Student: What kind of surface does this binder cover?

Tutor: A largely helical, hydrophobic patch on a FAS1-like dehydratase domain-containing protein from an unclassified Shimia, bordered by polar and charged side chains.

Student: The target sequence is: MGIFDRTTKGQVTPAIEVTLERGALQFFAETIGETDPIYLNPKAAQAAGHPDILAPATYAVVVGTLADQQARRAGQPDILARINGDLRVLLHGTESYTYHGPMYANDTVQVENEITDFTDAKGGALEIAHITTRILHPTRGLLVEASRSLIHRLPEEDSP

The starting design, a 74-residue minibinder, is: SNYEYDKPGLYLPQENGDFVRIFAKVDFEDEELVDPVDTILAILQALYDAGELTLEQVKEKLDKRGIEYEVREN

Predicted structure:
């Protein structure tokens, strides 16, 4: 018997606004070892034809995390609370990204999460929640879809 | 309660089935201090979850930025 609330399949969370802060993007790029100036220096990014420094593609995960943090600070359930996730047995699974357009410093975007599916693996020892995060810009539309999985590692005796 | 929702922090699952919580020492009522710390924590959380940082590297990044924190094991 699983821990995830599978009745949440198909739900889409309310959109949350997130602003991509330049200092945060610079920190992220430095931390992952990105050295291309378009991610670090606004003048270099502008010379390359961008309005500001470019967010690395994987920053989409940070945008989703910030949306969850804002929900929690506002007293709303984050994605993990909605699906009844248990941090004590939770692992992060695979992530995949579909990029439709770039994100830049000073963009303000809307973040939605869809709970797309729940599956089982390893003979029921793992239960998997599948989540798609969509990042939408007010004038440039859908910029990123990020699909990820959250996994509970279940004990054998954890049955009703 | 399984975790605290009202404090800026990290939730770092360990391979042994435990998890570590790291809480930044910031007053939630001071929005000028919480927002920048929350952003750093979100980045560290995402990179930890992706396997790009270890627990010790997360602590190192917090130390380098002067963010005081406490660690709790659950």
């Amino acid at each position: 018997m699983g821990i995830f609330d599978r009745t949440t399949k198909g739900q889409v969370t309310p959109a949350i606004e997130v602003t991509l802060e330049r200092g945060a993007l610079q920190f992220f790029a430095e931390t992952i070892g990105e050295t291309d100036p378009i991610y670090l220096n606004p003048k270099a990014a502008q010379a390359a034809g961008h309005p500001d420094i470019l967010a690395p593609a994987t920053y989409a995960v940070v945008v989703g995390t910030l949306a969850d943090q804002q929900a929690r600070r506002a007293g709303q359930p984050d994605i993990l609370a909605r699906i009844n996730g248990d941090l004590r047995v939770l692992l992060h699974g695979t992530e995949s990204y579909t990029y439709h357009g770039p994100m830049y410093a000073n963009d303000t975007v809307q973040v939605e999460n869809e709970i797309t599916d729940f599956t089982d693996a390893k003979g029921g020892a793992l239960e998997i929640a599948h989540i798609t995060t969509r990042i939408l810009h007010p004038t440039r539309g859908l910029l990123v879809e990020a699909s990820r999985s959250l996994i509970h590692r279940l004990p054998e005796e954890d049955s009703p | 309660s399984n975790y605290e929702y009202d404090k800026p922090g990290l939730y770092l699952p360990q391979e042994n089935g435990d998890f570590v919580r790291i809480f930044a020492k910031v007053d939630f009522e001071d929005e000028e201090l919480v927002d920048p710390v929350d952003t750093i924590l979100a980045i560290l959380q995402a990179l930890y979850d992706a396997g790009e940082l270890t627990l010790e590297q997360v602590k190192e990044k917090l130390d380098k930025r002067g963010i005081e924190y406490e660690v709790r094991e659950n």

How do they fit together?

Tutor: The binder's second helix lies across the patch, with its Ile43 against the target's Ala24, Phe27, Phe28, Tyr59 and Val62. Every structure and outcome here is computed, with nothing measured. Each step modifies the reference, meaning the best design so far, and is compared with it.

Student: Do D35E and T39I weaken the interaction?

Tutor: Yes, greatly, in the prediction. In the binder's second helix, Asp35 has no stable partner and Thr39 rests on target Ala24. The variant cannot be placed reliably, so contacts offer no explanation, and we keep the starting design.

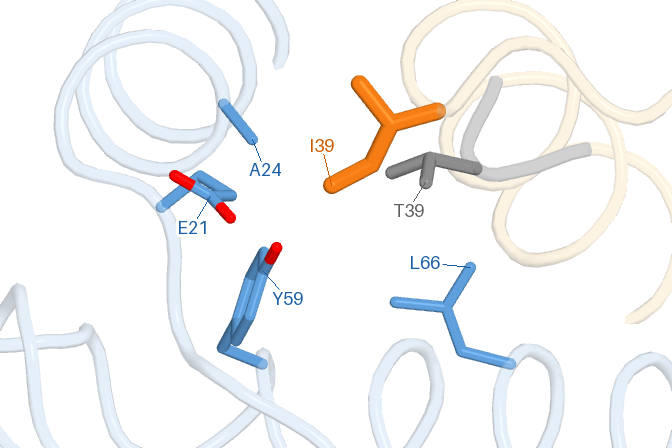
T39I near target Glu21, Ala24, Tyr59 and Leu66, with the old side chain gray, the new one orange and target residues blue. Dashes in these pictures mark polar contacts in a single prediction; the text goes by what most predictions agree on, which may be fewer bonds.

Student: Do Y5R and A46P give better affinity than the reference has?

Tutor: Yes, better predicted affinity. In the binder's first helix, Tyr5 leans on target Arg72. Arg5 makes a backbone hydrogen bond with that residue, forms a salt bridge with target Asp78 and lies against Leu80 and Leu87, which may outweigh having two positive charges close together. In the second helix, Ala46 touches target Val61 and Val62, while proline keeps only Val61. This step cannot divide the credit, and both substitutions enter the reference.

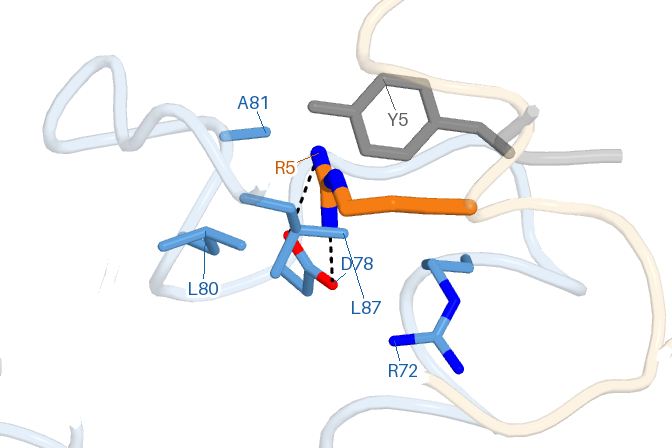
Y5R near target Arg72, Asp78, Leu80 and Leu87, with the old binder overlaid on the new pose.

Student: Is binding worse or better with T39N?

Tutor: Better, as modelled. Thr39 now only grazes target Ala24, Leu66 and Gln69, whereas asparagine settles against Ala24, and binder Ile43 regains contact with target Tyr59. Asparagine may let the helix seat more snugly. It joins the reference.

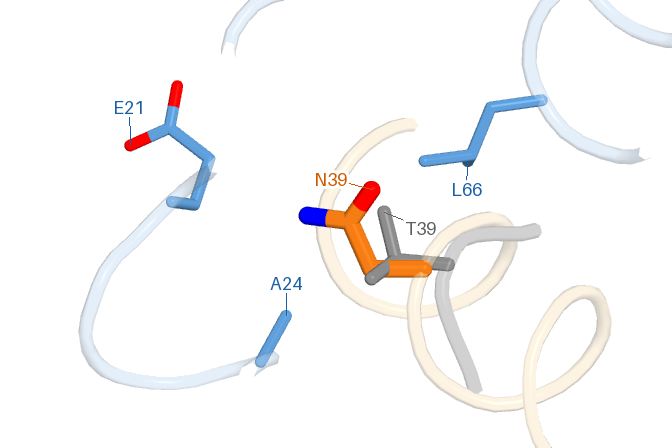
T39N beside target Glu21, Ala24 and Leu66.

Student: Do R5K and D49A weaken the interaction?

Tutor: Yes, the predicted loss is large. Lysine keeps the positive charge but none of Arg5's steady contacts. Alanine cannot make the hydrogen bond that Asp49, in the second helix, forms with target His92. Either loss could matter, and neither substitution is kept.

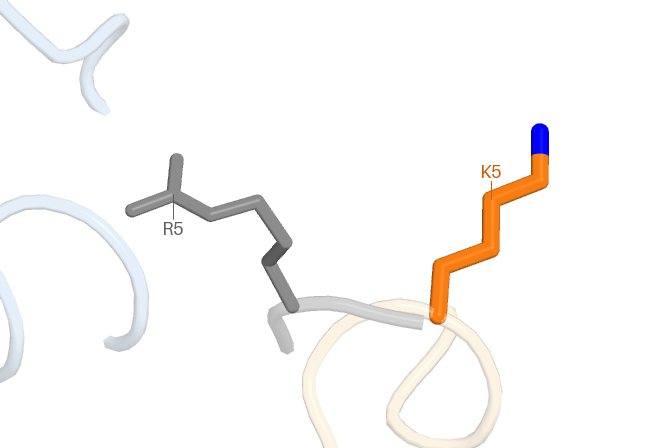
R5K with the old binder overlaid on the new pose and no target residue near enough to draw.

Student: Do R5I and A42D improve on the reference's affinity?

Tutor: No, predicted affinity is far poorer, and no reliable pose emerges. Isoleucine cannot form Arg5's salt bridge. Ala42, in the second helix, sits against target Thr65 and Leu66, where burying a charge would probably be costly.

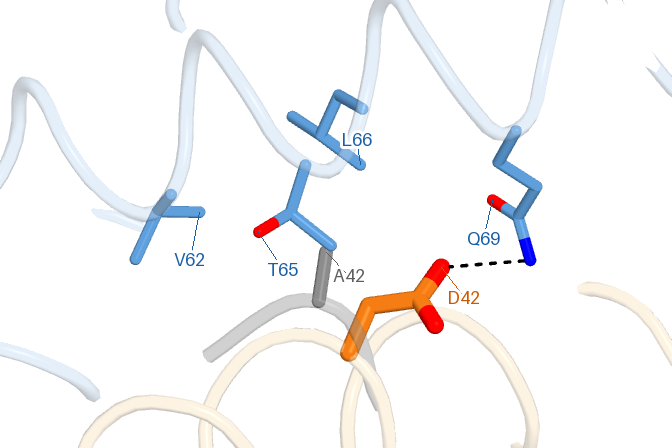
A42D near target Val62, Thr65, Leu66 and Gln69.

Student: Is binding worse or better with R5Y and P36Y?

Tutor: Neither; the prediction is about level, so the reference stands. Tyr5 retains only contact with target Arg72, and binder Asp35 loses a salt bridge it has in the reference with target Arg73. Position 36, in the second helix, has no steady partner with either side chain.

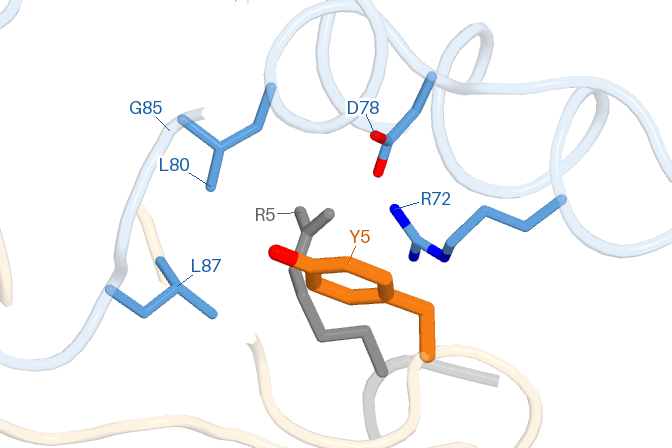
R5Y near target Arg72, Asp78, Leu80 and Leu87.

Student: Does R5Y alone weaken the interaction?

Tutor: Yes, it is predicted to. Tyrosine merely brushes target Arg72 and gives up Asp78, Leu80 and Leu87. This supports arginine here and suggests that P36Y compensates in the previous step, though no contact of Tyr36 shows how.

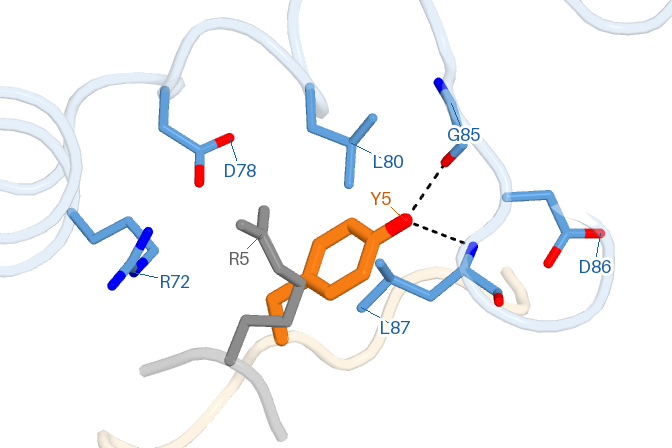
R5Y on its own, near target Arg72, Asp78, Leu80 and Leu87.

Student: Does P46S give better affinity than the reference has?

Tutor: No, about equal computed affinity. Serine trades proline's contact with target Val61 for Val62 and a hydrogen bond to Thr65. Binder Asp6 and Pro8 pick up target Arg73, while binder Asp35 loses it and Arg5 leaves target Leu80. The gains and losses seem to cancel, and proline stays.

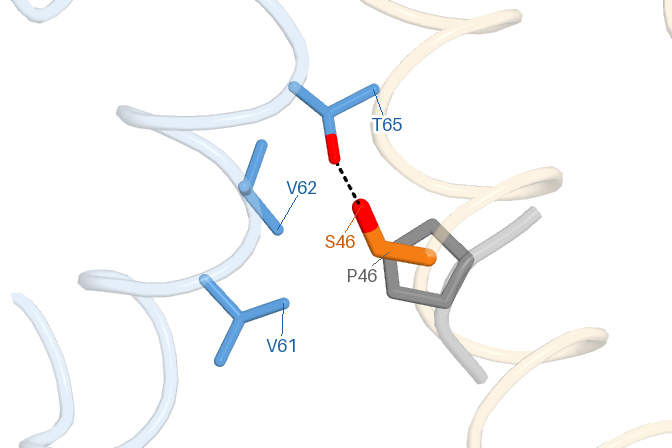
P46S beside target Val61, Val62 and Thr65.

Student: Is binding worse or better with N39Y and R65M?

Tutor: Worse, by prediction. Tyr39 reaches target Glu21 and Leu66 as well as Ala24, and Met65, in the binder's third helix, touches target Phe27 as the arginine does. The contacts don't explain the decline, but they show that touching more residues need not help.

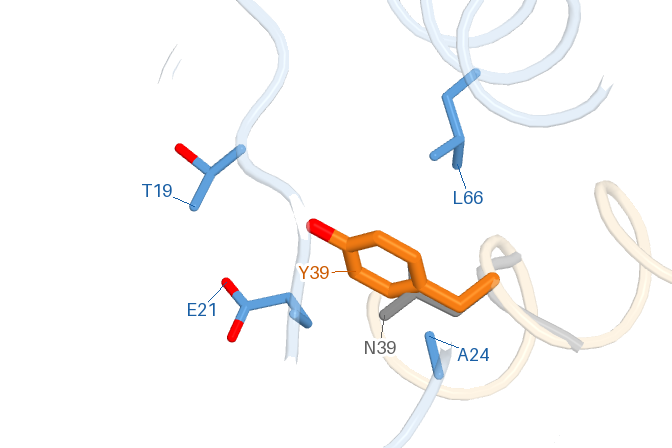
N39Y near target Thr19, Glu21, Ala24 and Leu66.

Student: Do L41M and A42G weaken the interaction?

Tutor: Yes, the modelled interaction is weaker. Binder position 41 only skims target Gln69 either way. Gly42 lacks the methyl group that fits against target Thr65 and Leu66, and glycine also tends to destabilize helices. That makes it the likelier cause, even though binder Pro46 gains target Val62.

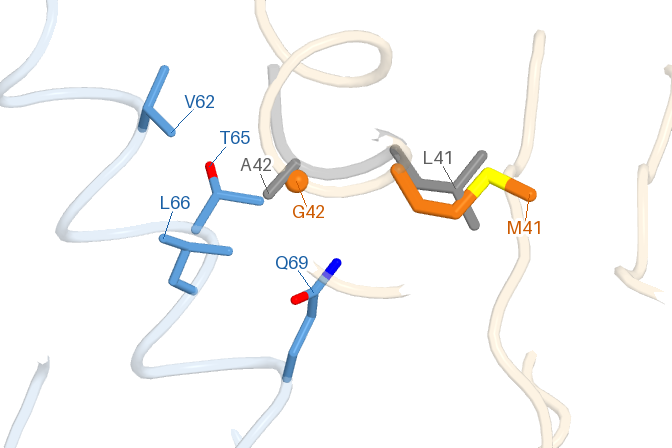
A42G and L41M near target Val62, Thr65, Leu66 and Gln69.

Student: Do D6P and Y11I give better affinity than the reference has?

Tutor: No, poorer predicted affinity. Tyr11, on the binder's first strand, covers target Leu87, which isoleucine scarcely reaches. Pro6 loses aspartate's faint contact with target Arg72, and neighboring Arg5 loses both its hydrogen bond and its salt bridge, perhaps because proline reshapes the backbone. Binder Lys61 gains target Thr31, apparently to little benefit.

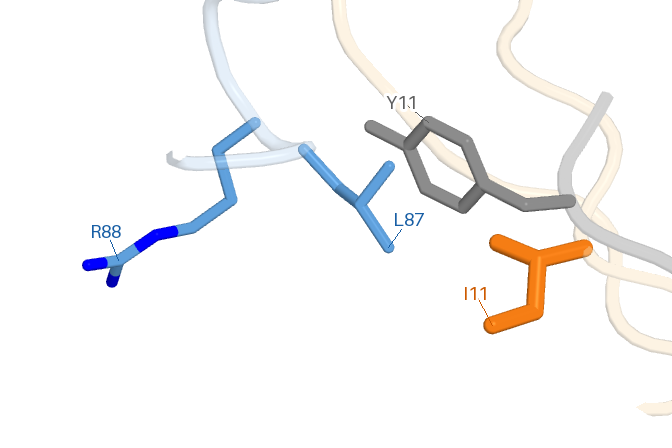
Y11I beside target Leu87 and Arg88.

Student: Is binding worse or better with D35E and I40L?

Tutor: Much worse, as computed. The longer Glu35 misses the salt bridge with target Arg73. Leu40, in the second helix, still touches target Phe27, but binder Ile43 loses target Tyr59 and binder Leu47 loses target Ile32. Together, these conservative substitutions seem to unsettle the helix's fit.

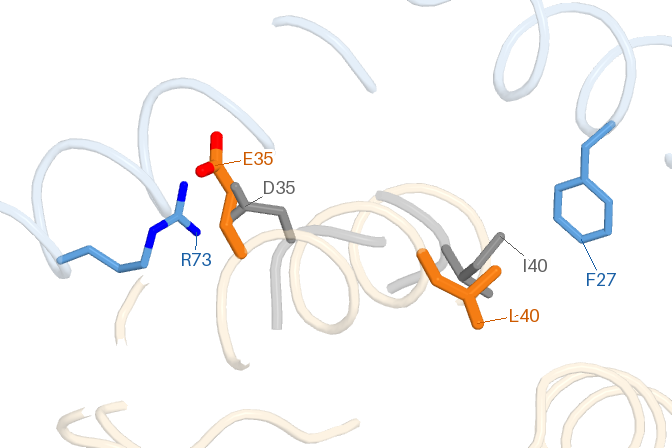
D35E and I40L with target Phe27 and Arg73.

Student: Do R5E and A42M weaken the interaction?

Tutor: Yes, sharply in the prediction, leaving no dependable pose. Glutamate could repel target Asp78, which Arg5 attracts, and methionine may be too large for Ala42's place against target Thr65 and Leu66. Both explanations are inferences.

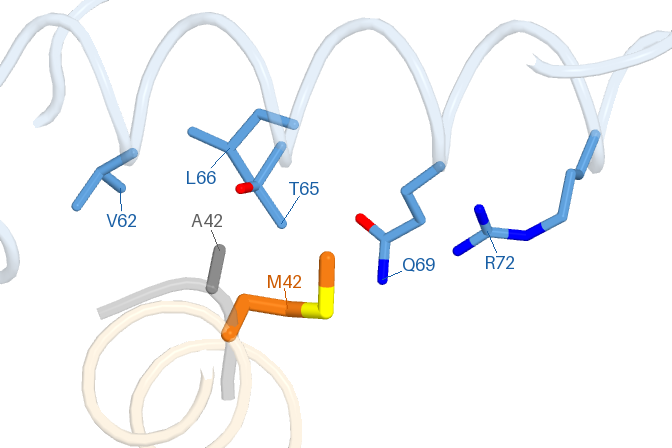
A42M near target Val62, Thr65, Leu66, Gln69 and Arg72.

Student: Does Y11A improve on the reference's affinity?

Tutor: No, the expected affinity is poorer. Alanine hardly reaches target Leu87, and binder Arg5 no longer rests against target Arg72. Since this substitution comes alone, it points to the value of the tyrosine, whose broad ring probably steadies this edge of the interface.

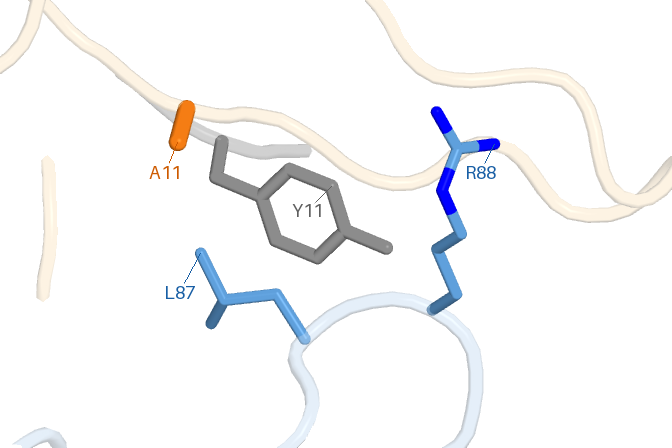
Y11A beside target Leu87 and Arg88.

Student: Is binding worse or better with V34Y and D35Y?

Tutor: Far worse, the prediction says. Both tyrosines lie against target Arg73, as binder Val34 does in the reference, but Asp35's salt bridge is gone. Binder Asp38 also loses its backbone hydrogen bond with target Gln69, and Arg5 its packing against target Arg72, although Lys61 gains target Thr31. The adjacent rings may crowd this end of the second helix.

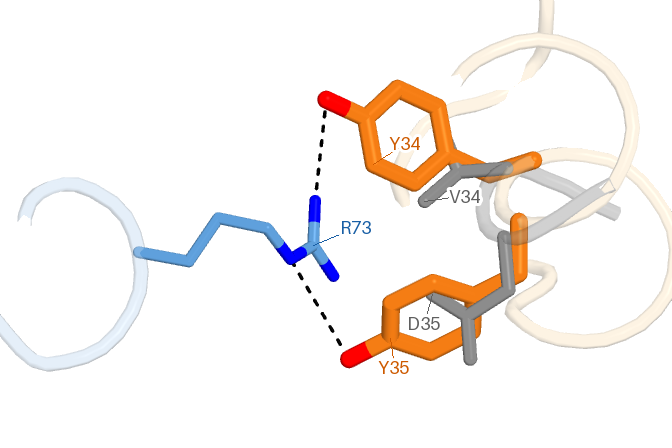
V34Y and D35Y beside target Arg73.

Student: Do R5F and D49S weaken the interaction?

Tutor: Yes, heavily, as modelled. Phenylalanine touches target Arg72 but cannot pair with Asp78, and serine, though polar, fails to hold target His92. As with R5K and D49A, both positions lose polar contacts together, so their shares are unknown.

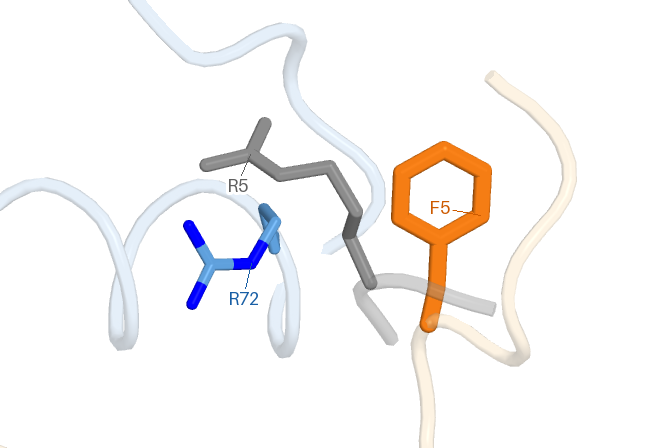
R5F beside target Arg72, with the old binder overlaid on the new pose.

Student: Do R5N and K61D give better affinity than the reference has?

Tutor: No, far poorer predicted affinity, with no trustworthy placement. Asparagine lacks arginine's reach and charge. Lys61, in the third helix, lies on target Phe27, and a short, negative aspartate is probably a poor partner for that ring.

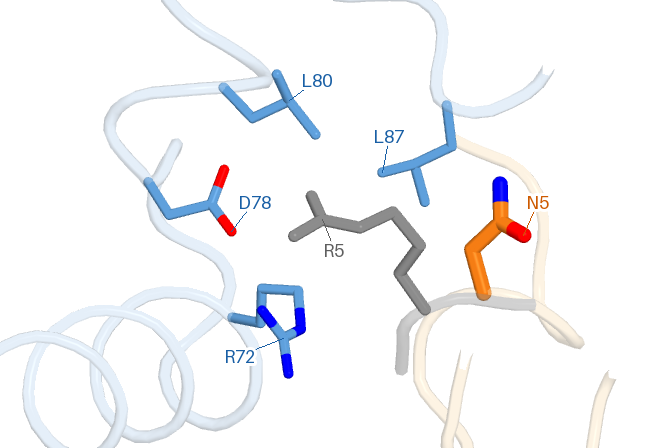
R5N near target Arg72, Asp78, Leu80 and Leu87.

Student: Is binding worse or better with R5L and P46A?

Tutor: Much worse in the model. Leu5 keeps only contact with target Arg72, while Ala46 touches target Val61 and Val62 as it does at the start. Binder Asp35 also loses target Arg73, and binder Lys61 loses target Phe27. Losing the arginine plausibly contributes, but this step doesn't isolate it.

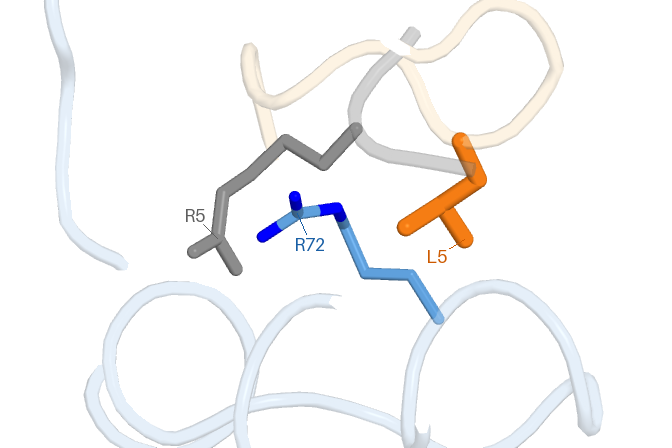
R5L beside target Arg72, with the old binder overlaid on the new pose.

Student: Do P36Y and I40T weaken the interaction?

Tutor: No, the predicted interaction tightens, and both enter the reference. Thr40 touches target Phe27 as isoleucine does, and Tyr36 has no steady partner. Binder Arg5 even loses its packing against target Arg72, and Asp35 its salt bridge with target Arg73, so contacts don't explain the gain. The earlier R5Y comparison hints that Tyr36 helps, but Thr40's share is unknown.

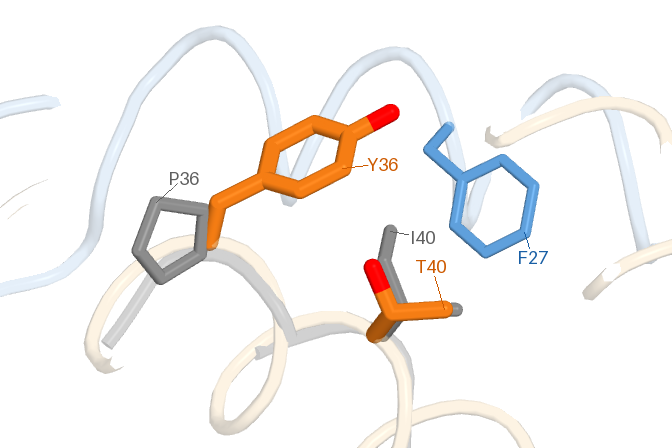
I40T and P36Y, with target Phe27.

Student: Which design comes out best overall?

Tutor: This last one, carrying Y5R, P36Y, T39N, I40T and A46P. It has a confidently modelled interface and is predicted to bind far better than the start.

Its sequence is: SNYERDKPGLYLPQENGDFVRIFAKVDFEDEELVDYVDNTLAILQPLYDAGELTLEQVKEKLDKRGIEYEVREN

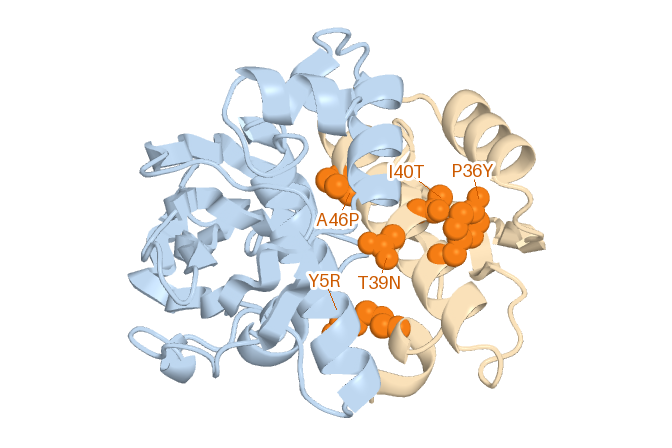
The final complex, with the target pale blue, the binder pale orange and side chains that differ from the start as orange spheres.

Student: So what does this target want from a binder?

Tutor: The predictions favor a helix that lays hydrophobic Ile43, Leu44 and Leu47 over the target's patch around Phe27 and Phe28, though those binder positions are never varied. They favor a small alanine at binder position 42 against target Thr65 and Leu66, and asparagine at 39 against target Ala24. Position 46 takes proline or serine about equally, and Tyr36 with Thr40 helps for reasons the contacts leave open.

Around the rim, they favor binder Arg5 reaching target Asp78 and Leu80, and the ring of Tyr11 on target Leu87. The best design also pairs binder Asp38 with target Gln69 and Arg73, and binder Asp49 with target His92. They argue against replacing Arg5 or shrinking Tyr11. On the weaker evidence of paired substitutions, they also disfavor shortening Asp49, enlarging Asp35, or putting glycine, charge or bulk at position 42.